The surface that the binder covered on its target, a Holliday junction resolvase, consisted of one face of a helix, the loop that follows it, rich in aromatic and acidic residues, and the edge of a neighbouring strand. The binder was a helical miniprotein of 70 residues. All structures and outcomes described here were computed, so they are plausible predictions that no measurement has checked.

Target sequence: MVMKGGKPALARDFGVRSRALEHARWRFLSIDPGDEHVGLAEFERKADGVWYCVWAGEMTPEVFLPWFVEGLKMDRWEHVVVESWHLFPESAKFYVGSDMPTSRLIGSITALAAYIPDEGAWFDDPVVVTLQSPQIKVPTRSILKRRKLRSVAKVLKVSGDHASDAELHGFKYLVDHKLTFENTTQQERRLAAEHPPLTHSHALW

Starting binder: MSAEELEKLADLVVAFLENVSDFSEEQIFKFMKQNPDIAEKFLQVLLGLGFFKSKEEAKEIYKKFKEEIE

Co-folded model of the target and the binder:
């Protein structure tokens, strides 16, 4: 059967199906891929049922890939969130030819997530990879700023923007799936317990 | 799986995502036929990316592919 004048519903349903089928239940990794700097943020649901950004950092791709493989072998994450232009063909035309090493890194992430946790059949519960547009960062930052949250990347003094960009993707994932995440009071309590008494006002979004 | 197979699969996934304006079953089949030795693994990657409603949907596509190349 030939379809005329329209795109298949599959292409549009993939984003909706990701939300409807499965979302992270306990822990996920958010990735801002780059050719020299890979931004990373980890999110965890605590016993109170609330999601927290528990770590943010940055690695080179050469350090990241073995670290990611080891995490996958340990079942560290049930979901991975990755910034990518690839699901957004209209946006992809705008960015065509911009970064071939980053495209290969994204491909490697998706392939590794499918293979490394292979104790099940290849169709049994692969690590779910969610691709997110870079365009979500500005609106997400506005949300976090209005809520007076802090960037964990800034609290940890990670230089540059890559780790905090990975944080934004992680919070966008939480917003999209209507998952409850830390408020200012919860975050301040956790950060005060885990980090030296530094002024955290510089870490506000 | 070997590093060579992983790289081949990564390249196939990138090529699919960058070169396809829609993610139809026809386009998925085209890419599977170009690389039949990793077609099952390619479908597993697409399942993890959320291209299918369920693993049963992906399995039906793989079954149909196997019947076509036989």
């Amino acid at each position: 059967m030939v379809m005329k004048g329209g795109k298949p519903a599959l292409a549009r349903d993939f984003g909706v199906r990701s939300r409807a089928l499965e979302h992270a239940r306990w822990r996920f990794l958010s990735i801002d891929p780059g050719d020299e700097h890979v931004g990373l943020a980890e999110f965890e649901r605590k016993a109170d049922g609330v999601w927290y950004c528990v770590w943010a950092g940055e690695m080179t791709p050469e350090v990241f890939l073995p670290w990611f493989v080891e995490g996958l072998k340990m079942d560290r994450w049930e979901h991975v969130v990755v910034e990518s232009w690839h699901l957004f063909p209209e946006s992809a035309k705008f960015y065509v030819g911009s970064d071939m090493p980053t495209s290969r890194l994204i491909g490697s992430i998706t392939a590794l997530a499918a293979y490394i946790p292979d104790e099940g059949a290849w169709f049994d519960d692969p690590v779910v990879v969610t691709l997110q547009s870079p365009q979500i960062k500005v609106p997400t930052r506005s949300i976090l700023k209005r809520r007076k949250l802090r960037s964990v990347a800034k609290v940890l003094k990670v230089s540059g923007d890559h780790a905090s960009d990975a944080e934004l993707h992680g919070f966008k994932y939480l917003v999209d799936h209507k998952l409850t995440f830390e408020n200012t009071t919860q975050q301040e309590r956790r950060l005060a317990a885990e980090h030296p008494p530094l002024t955290h006002s510089h870490a506000l979004w | 799986m070997s590093a060579e197979e992983l790289e081949k699969l990564a390249d196939l996934v990138v090529a699919f995502l960058e070169n396809v304006s829609d993610f139809s079953e026809e386009q998925i089949f085209k890419f599977m036929k170009q690389n039949p030795d990793i077609a099952e693994k390619f479908l597993q990657v697409l399942l993890g990316l959320g291209f299918f409603k369920s693993k049963e949907e992906a399995k039906e596509i793989y079954k149909k592919f196997k019947e076509e190349i036989e």

Residues numbered above 70 belong to the target, and the others to the binder unless stated otherwise. At the start, the binder's first helix lay along the target helix, with L6, L9, A10 and V14 against L112, A111, G107 and S103, respectively. From the third helix, E40, L43 and Q44 met W122 in the target loop, G48 made a backbone hydrogen bond with V129, and L49 rested on V129 and L131. Each trial altered the best design so far, called the reference, and was compared with it.

Trial 1, E40→P in the third helix, gave a better predicted binder and became the reference. The glutamate had both touched W122 and hydrogen-bonded to it, whereas proline kept only the packing. The binder shifted, so that L43 left W122 while Q44 reached A114 and bonded to the backbone of F123 and D124. Proline's nonpolar ring may suit a tryptophan, and removing a negative charge near an acidic loop may also have helped.

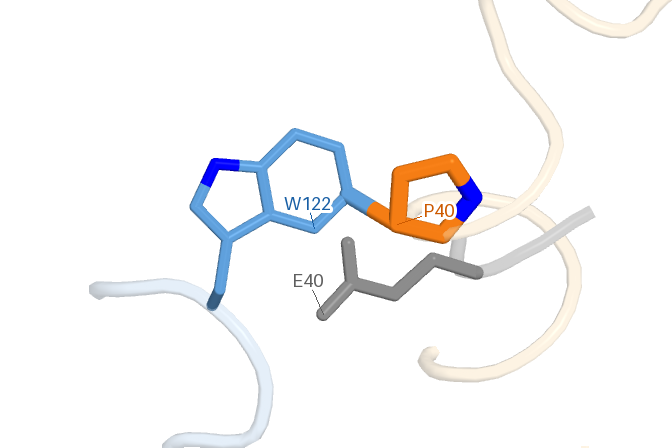
E40→P beside target W122, with the old side chain in gray, the new one in orange and the target in blue. The close-ups each come from a single predicted structure, whose polar contacts are dashed; the description keeps to bonds found in a majority of the models.

With Q44→K, trial 2 came out ahead in the prediction and was carried forward. Lysine gave up the glutamine's hydrogen bonds to F123 and D124, bonded to the backbone of A114 and formed a salt bridge with D118. The pose moved again, bringing K59 onto W122. A positive charge at the end of a long, flexible side chain plausibly matched this loop better than a neutral amide did.

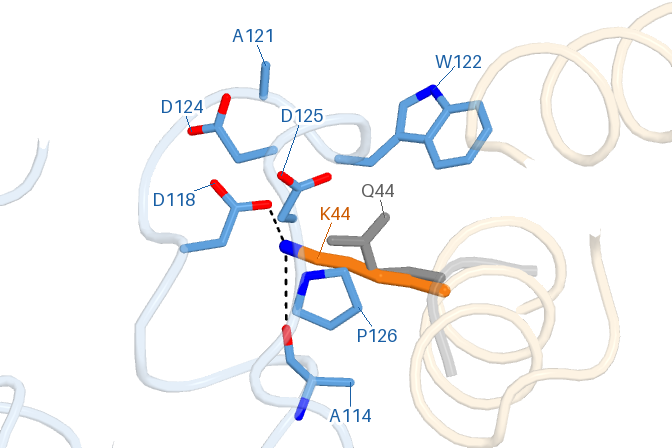
Q44→K among target residues including A114, D118, D124 and P126.

Trial 3 paired V13→I with K41→N and was less likely to bind, by the model, so the reference stood. Valine had only grazed T110, and the larger isoleucine settled against A111. Asparagine, however, scarcely reached Y115, on which the lysine had rested. In the altered pose, E18 gained a hydrogen bond to H86 and K59 lost W122. Reduced packing against the aromatic rings may have outweighed the gains, though neither substitution could be blamed alone.

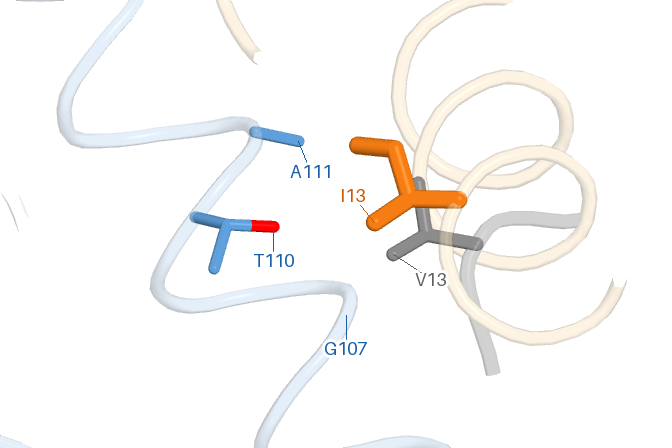
V13→I with target G107, T110 and A111.

In trial 4, Y62→F left the prediction about where it was and was not kept. Either ring lay against W122 from the fourth helix, and L49 picked up a contact with T110. The tyrosine's hydroxyl therefore seemed to contribute little.

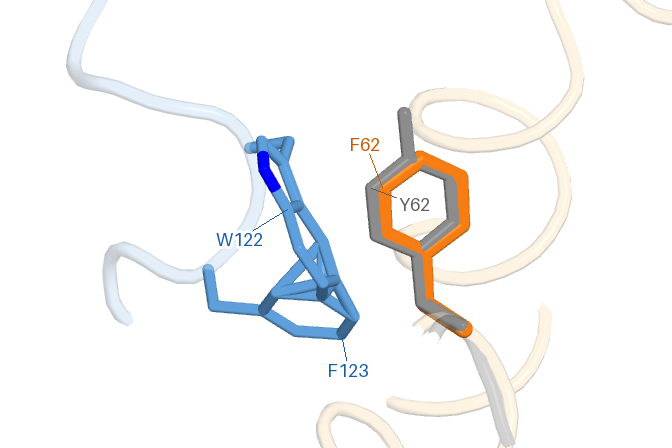
Y62→F near target W122 and F123, with the old binder laid onto the new pose.

Trial 5 combined M1→H, E18→H, K55→R and A58→V, and fell far behind in the prediction. M1 had held Y115 through packing and a backbone hydrogen bond, but histidine found no stable partner there. H18 exchanged the glutamate's bond to S103 for contact with W85 and M100. R55 retained the salt bridge to D125 and added a bond to the backbone of F123, while V58 touched F123 as well as W122. These extra contacts came with a displaced binder and did not make a better design, so the set was discarded.

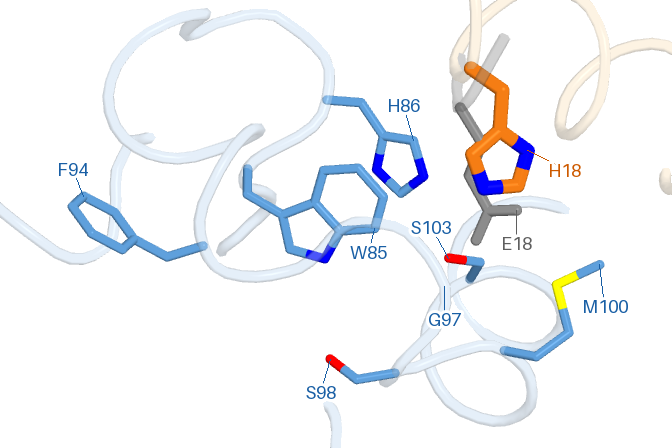
E18→H amid target residues including W85, H86, M100 and S103.

L9→A, A10→S, L17→M and K59→S made trial 6 a much poorer predicted binder, and none was retained. The model could not place this variant reliably, leaving only the old contacts to interpret. L9 had covered A111, A10 had sat against G107, L17 had met H86, and K59 had lain on W122 and F123. Shortening L9 and K59 probably removed useful nonpolar surface, and serine may have put a hydroxyl where the helices approached closely.

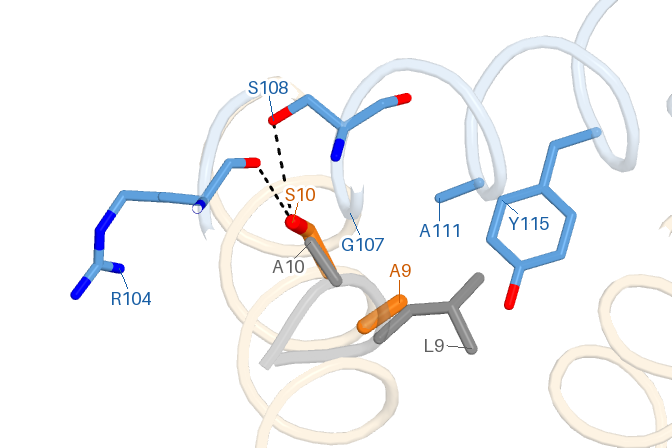
A10→S and L9→A facing target residues including G107, S108 and A111.

Trial 7, E18→M, was about as likely to bind as the reference, by the model, and was set aside. Methionine could not keep the hydrogen bond to S103 and only brushed A92, V96 and S103. As the binder moved, F23 reached the target's M3 and V45 lost A114. The bond to S103 was apparently dispensable, or its loss was offset.

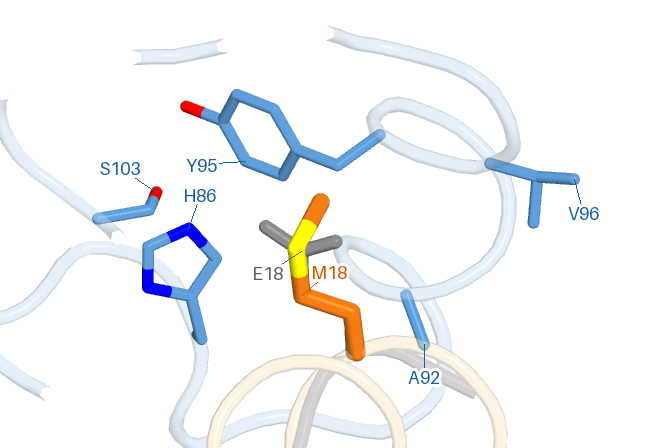
E18→M near target A92, V96 and S103, with the old binder laid onto the new pose.

Trial 8 introduced E18→Q, L47→K, A58→R and K59→F, which together were predicted to stabilize the complex and formed the new reference. Q18 left S103 to lie against F94. K47 kept the leucine's contact with P126 and formed a salt bridge to D125, while K55 lost its own. Where alanine had simply touched W122, R58 hydrogen-bonded to the backbone of W122 and D124. F59 lay on F123 but lacked the lysine's contact with W122. Basic side chains again seemed to suit the acidic loop, although the credit belonged to the group.

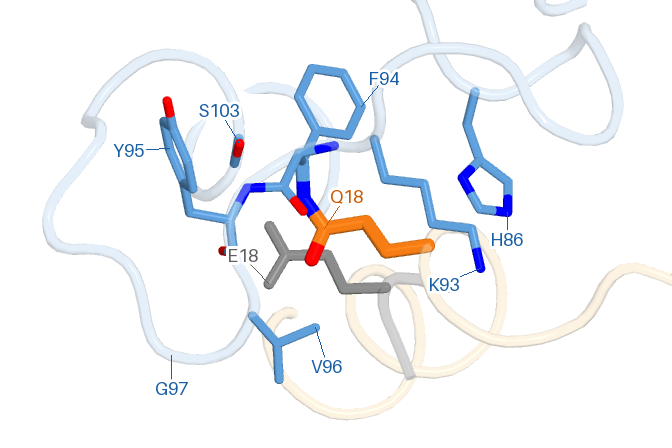
E18→Q with target residues including H86, F94 and S103.

After M1→R, L17→H, Q18→D and L49→R in trial 9, the design was far less likely to bind, by the model, and was dropped. No dependable arrangement of the complex emerged. In the reference, M1 had touched Y115, L17 had skimmed L131, Q18 had met F94, and L49 had covered V129 and L131. Placing arginine's charge on that hydrophobic strand was a plausible cause, but it was not tested separately.

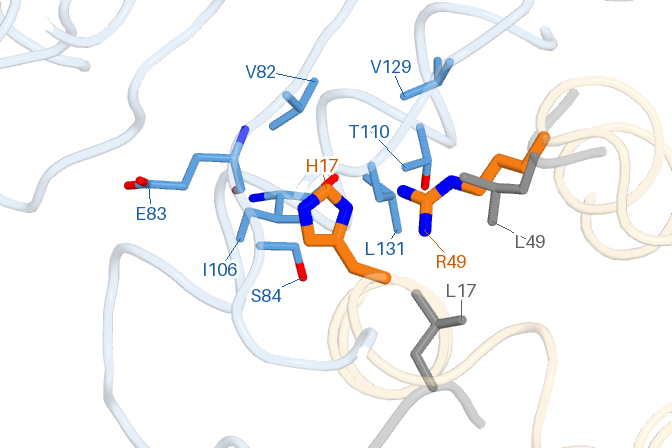
L49→R and L17→H near target T110, V129 and L131, with the variant laid onto the earlier design's pose.

The substitution L6→I in trial 10 made no appreciable difference to the prediction, and leucine stayed. Isoleucine kept the contact with L112 and traded A111 for Y115, suggesting that this stretch of the target helix accepted either hydrophobic shape.

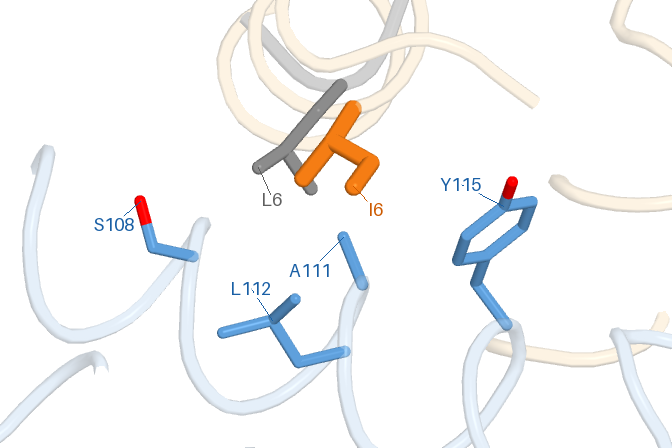
L6→I beside target A111, L112 and Y115.

In trial 11, K41→E with F42→L was predicted to destabilize the complex greatly and was rejected. The contacts did not explain this: E41 kept both the packing and the backbone hydrogen bond with Y115, and neither residue at position 42 steadily touched the target. The pose did change. An added negative charge near the acidic loop, or disturbed packing within the binder, might have been responsible.

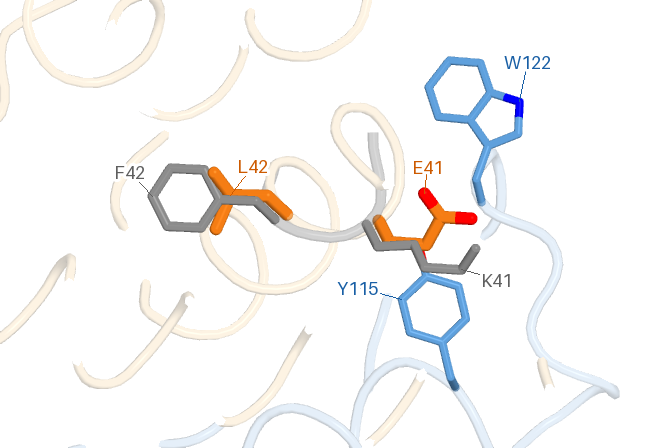
K41→E and F42→L with target Y115 and W122.

Trial 12, carrying L17→I and P40→T, came out far behind in the prediction and left the reference unchanged. Isoleucine rested on L87 in place of the leucine's glancing contact with L131. T40 stayed on W122 and added a backbone hydrogen bond to Y115. Elsewhere, Q18 bonded to H86 and K55 slipped off D125. Little here accounted for so large a drop, though both new residues branch close to the backbone, which helices tend to disfavor.

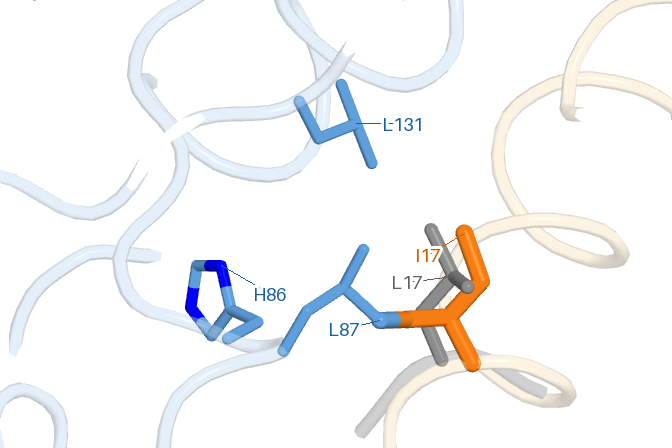
L17→I among target H86, L87 and L131.

K41→V alone, in trial 13, produced a poorer predicted binder and was not adopted. Valine made only faint contact with A114 and Y115, losing the lysine's packing and backbone bond to the tyrosine. The binder shifted and K44 no longer packed against A114. A new backbone bond from M1 to Y115 and a salt bridge from R58 to D125 evidently did not compensate.

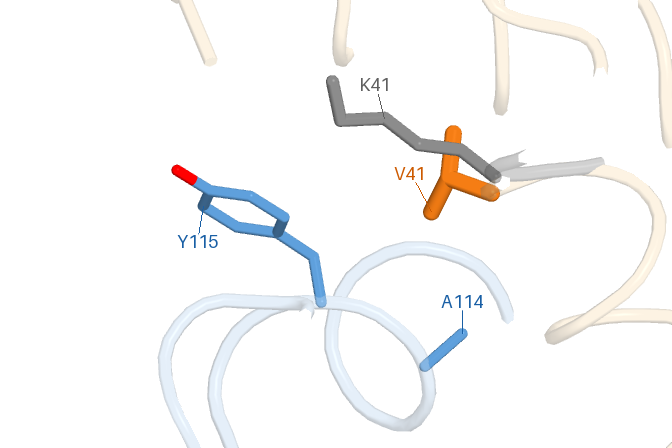
K41→V beside target A114 and Y115, with the old binder laid onto the new pose.

Trial 14 tested L17→N with P40→L and was much less likely to bind, by the model, so both were discarded. The variant could not be positioned with confidence. Asparagine put a polar group where leucine had approached L131, and leucine replaced the compact proline on W122. As in trial 12, the two positions changed together, so either could have been the sensitive one.

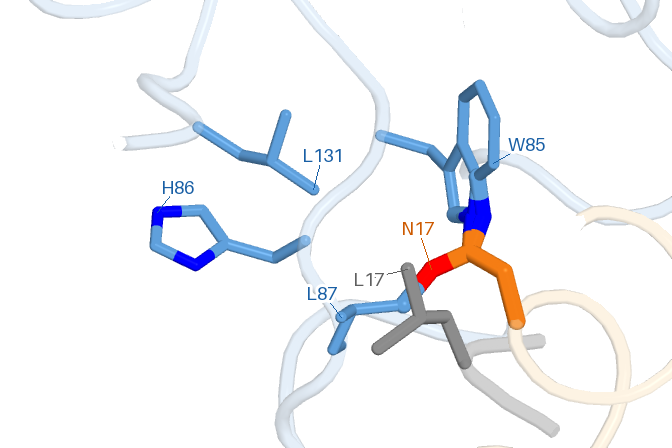
L17→N with target W85, H86, L87 and L131.

With R58→M, trial 15 ran roughly level with the reference in the prediction, and arginine remained. Methionine lay against W122 instead of bonding to the loop's backbone. K55 gained a bond to the backbone of F123, and K47 lost its salt bridge to D125. This suggested that the gain in trial 8 did not depend strictly on arginine's hydrogen bonds.

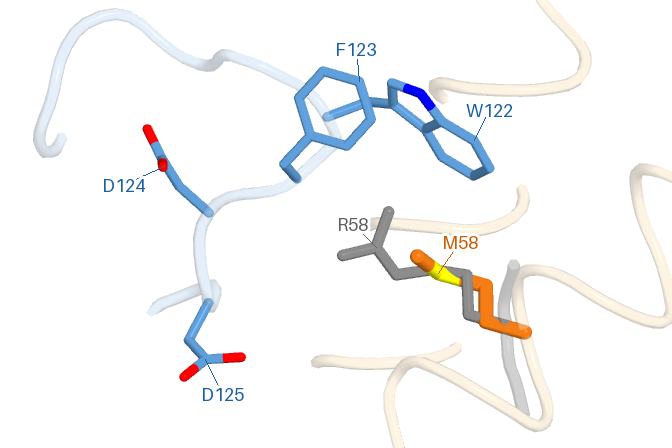
R58→M alongside target W122, F123, D124 and D125.

Trial 16 joined K41→N to V45→A, yielding a better predicted binder that became the reference. Both positions loosened their contacts: N41 gave up its hold on Y115 and only brushed A114, Y115 and G120, while A45 barely reached T110, where valine had packed. The binder resettled, with V13 on T110, L6 moving from L112 to Y115, and the backbone of M1 bonding to Y115. Since K41→N had been part of a losing pair in trial 3, its effect probably depended on its surroundings. Smaller side chains on the third helix may have let the first helix fit more closely.

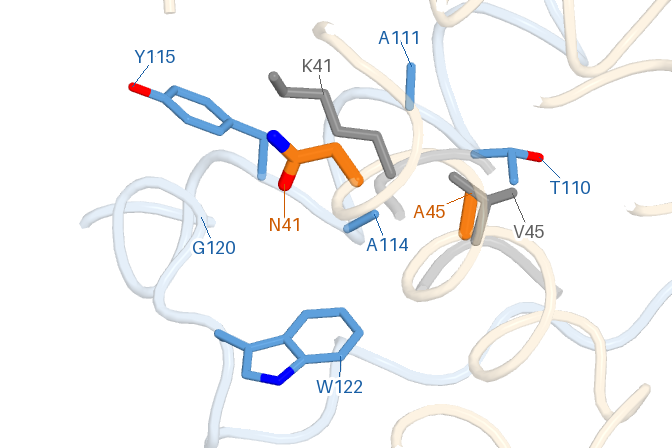
V45→A and K41→N facing target residues including T110, A114, Y115 and G120.

This design was the best overall, far ahead of the start in the prediction and with a confidently modelled interface. It carried E18→Q, E40→P, K41→N, Q44→K, V45→A, L47→K, A58→R and K59→F.

Final binder: MSAEELEKLADLVVAFLQNVSDFSEEQIFKFMKQNPDIAPNFLKALKGLGFFKSKEERFEIYKKFKEEIE

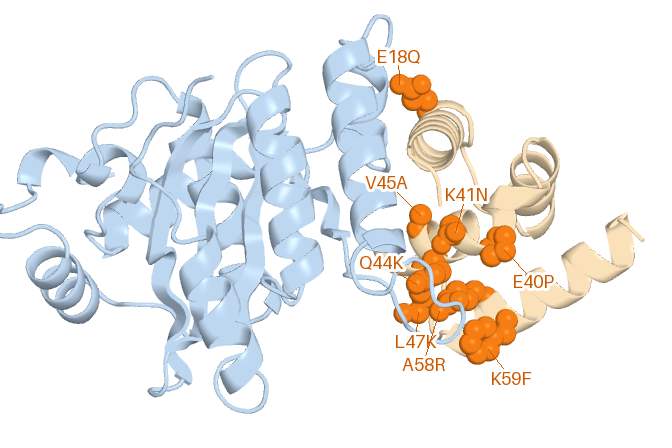
The final complex, with the target in pale blue, the binder in pale orange and the side chains that differ from the start as orange spheres.

Against this target, the predictions favored a nonpolar face along the helix, supplied by binder L6, L9, A10, V13 and V14, with L17 by H86 and L87. At the strand, they favored designs retaining the G48 backbone bond and a hydrophobic L49. The loop was best met by rings at binder positions 40, 59 and 62 around W122 and F123, and by basic side chains near its aspartates, most clearly K44 at D118, with K47 and R58 at D125. Positions 6, 18, 58 and 62 each tolerated an alternative, whereas replacing K41 was favored only alongside a small residue at 45. With the caution that most came from grouped substitutions, the changes to avoid were charge at 49, an acid at 41, a trimmed or more polar first-helix face, and replacing L17 and P40 together.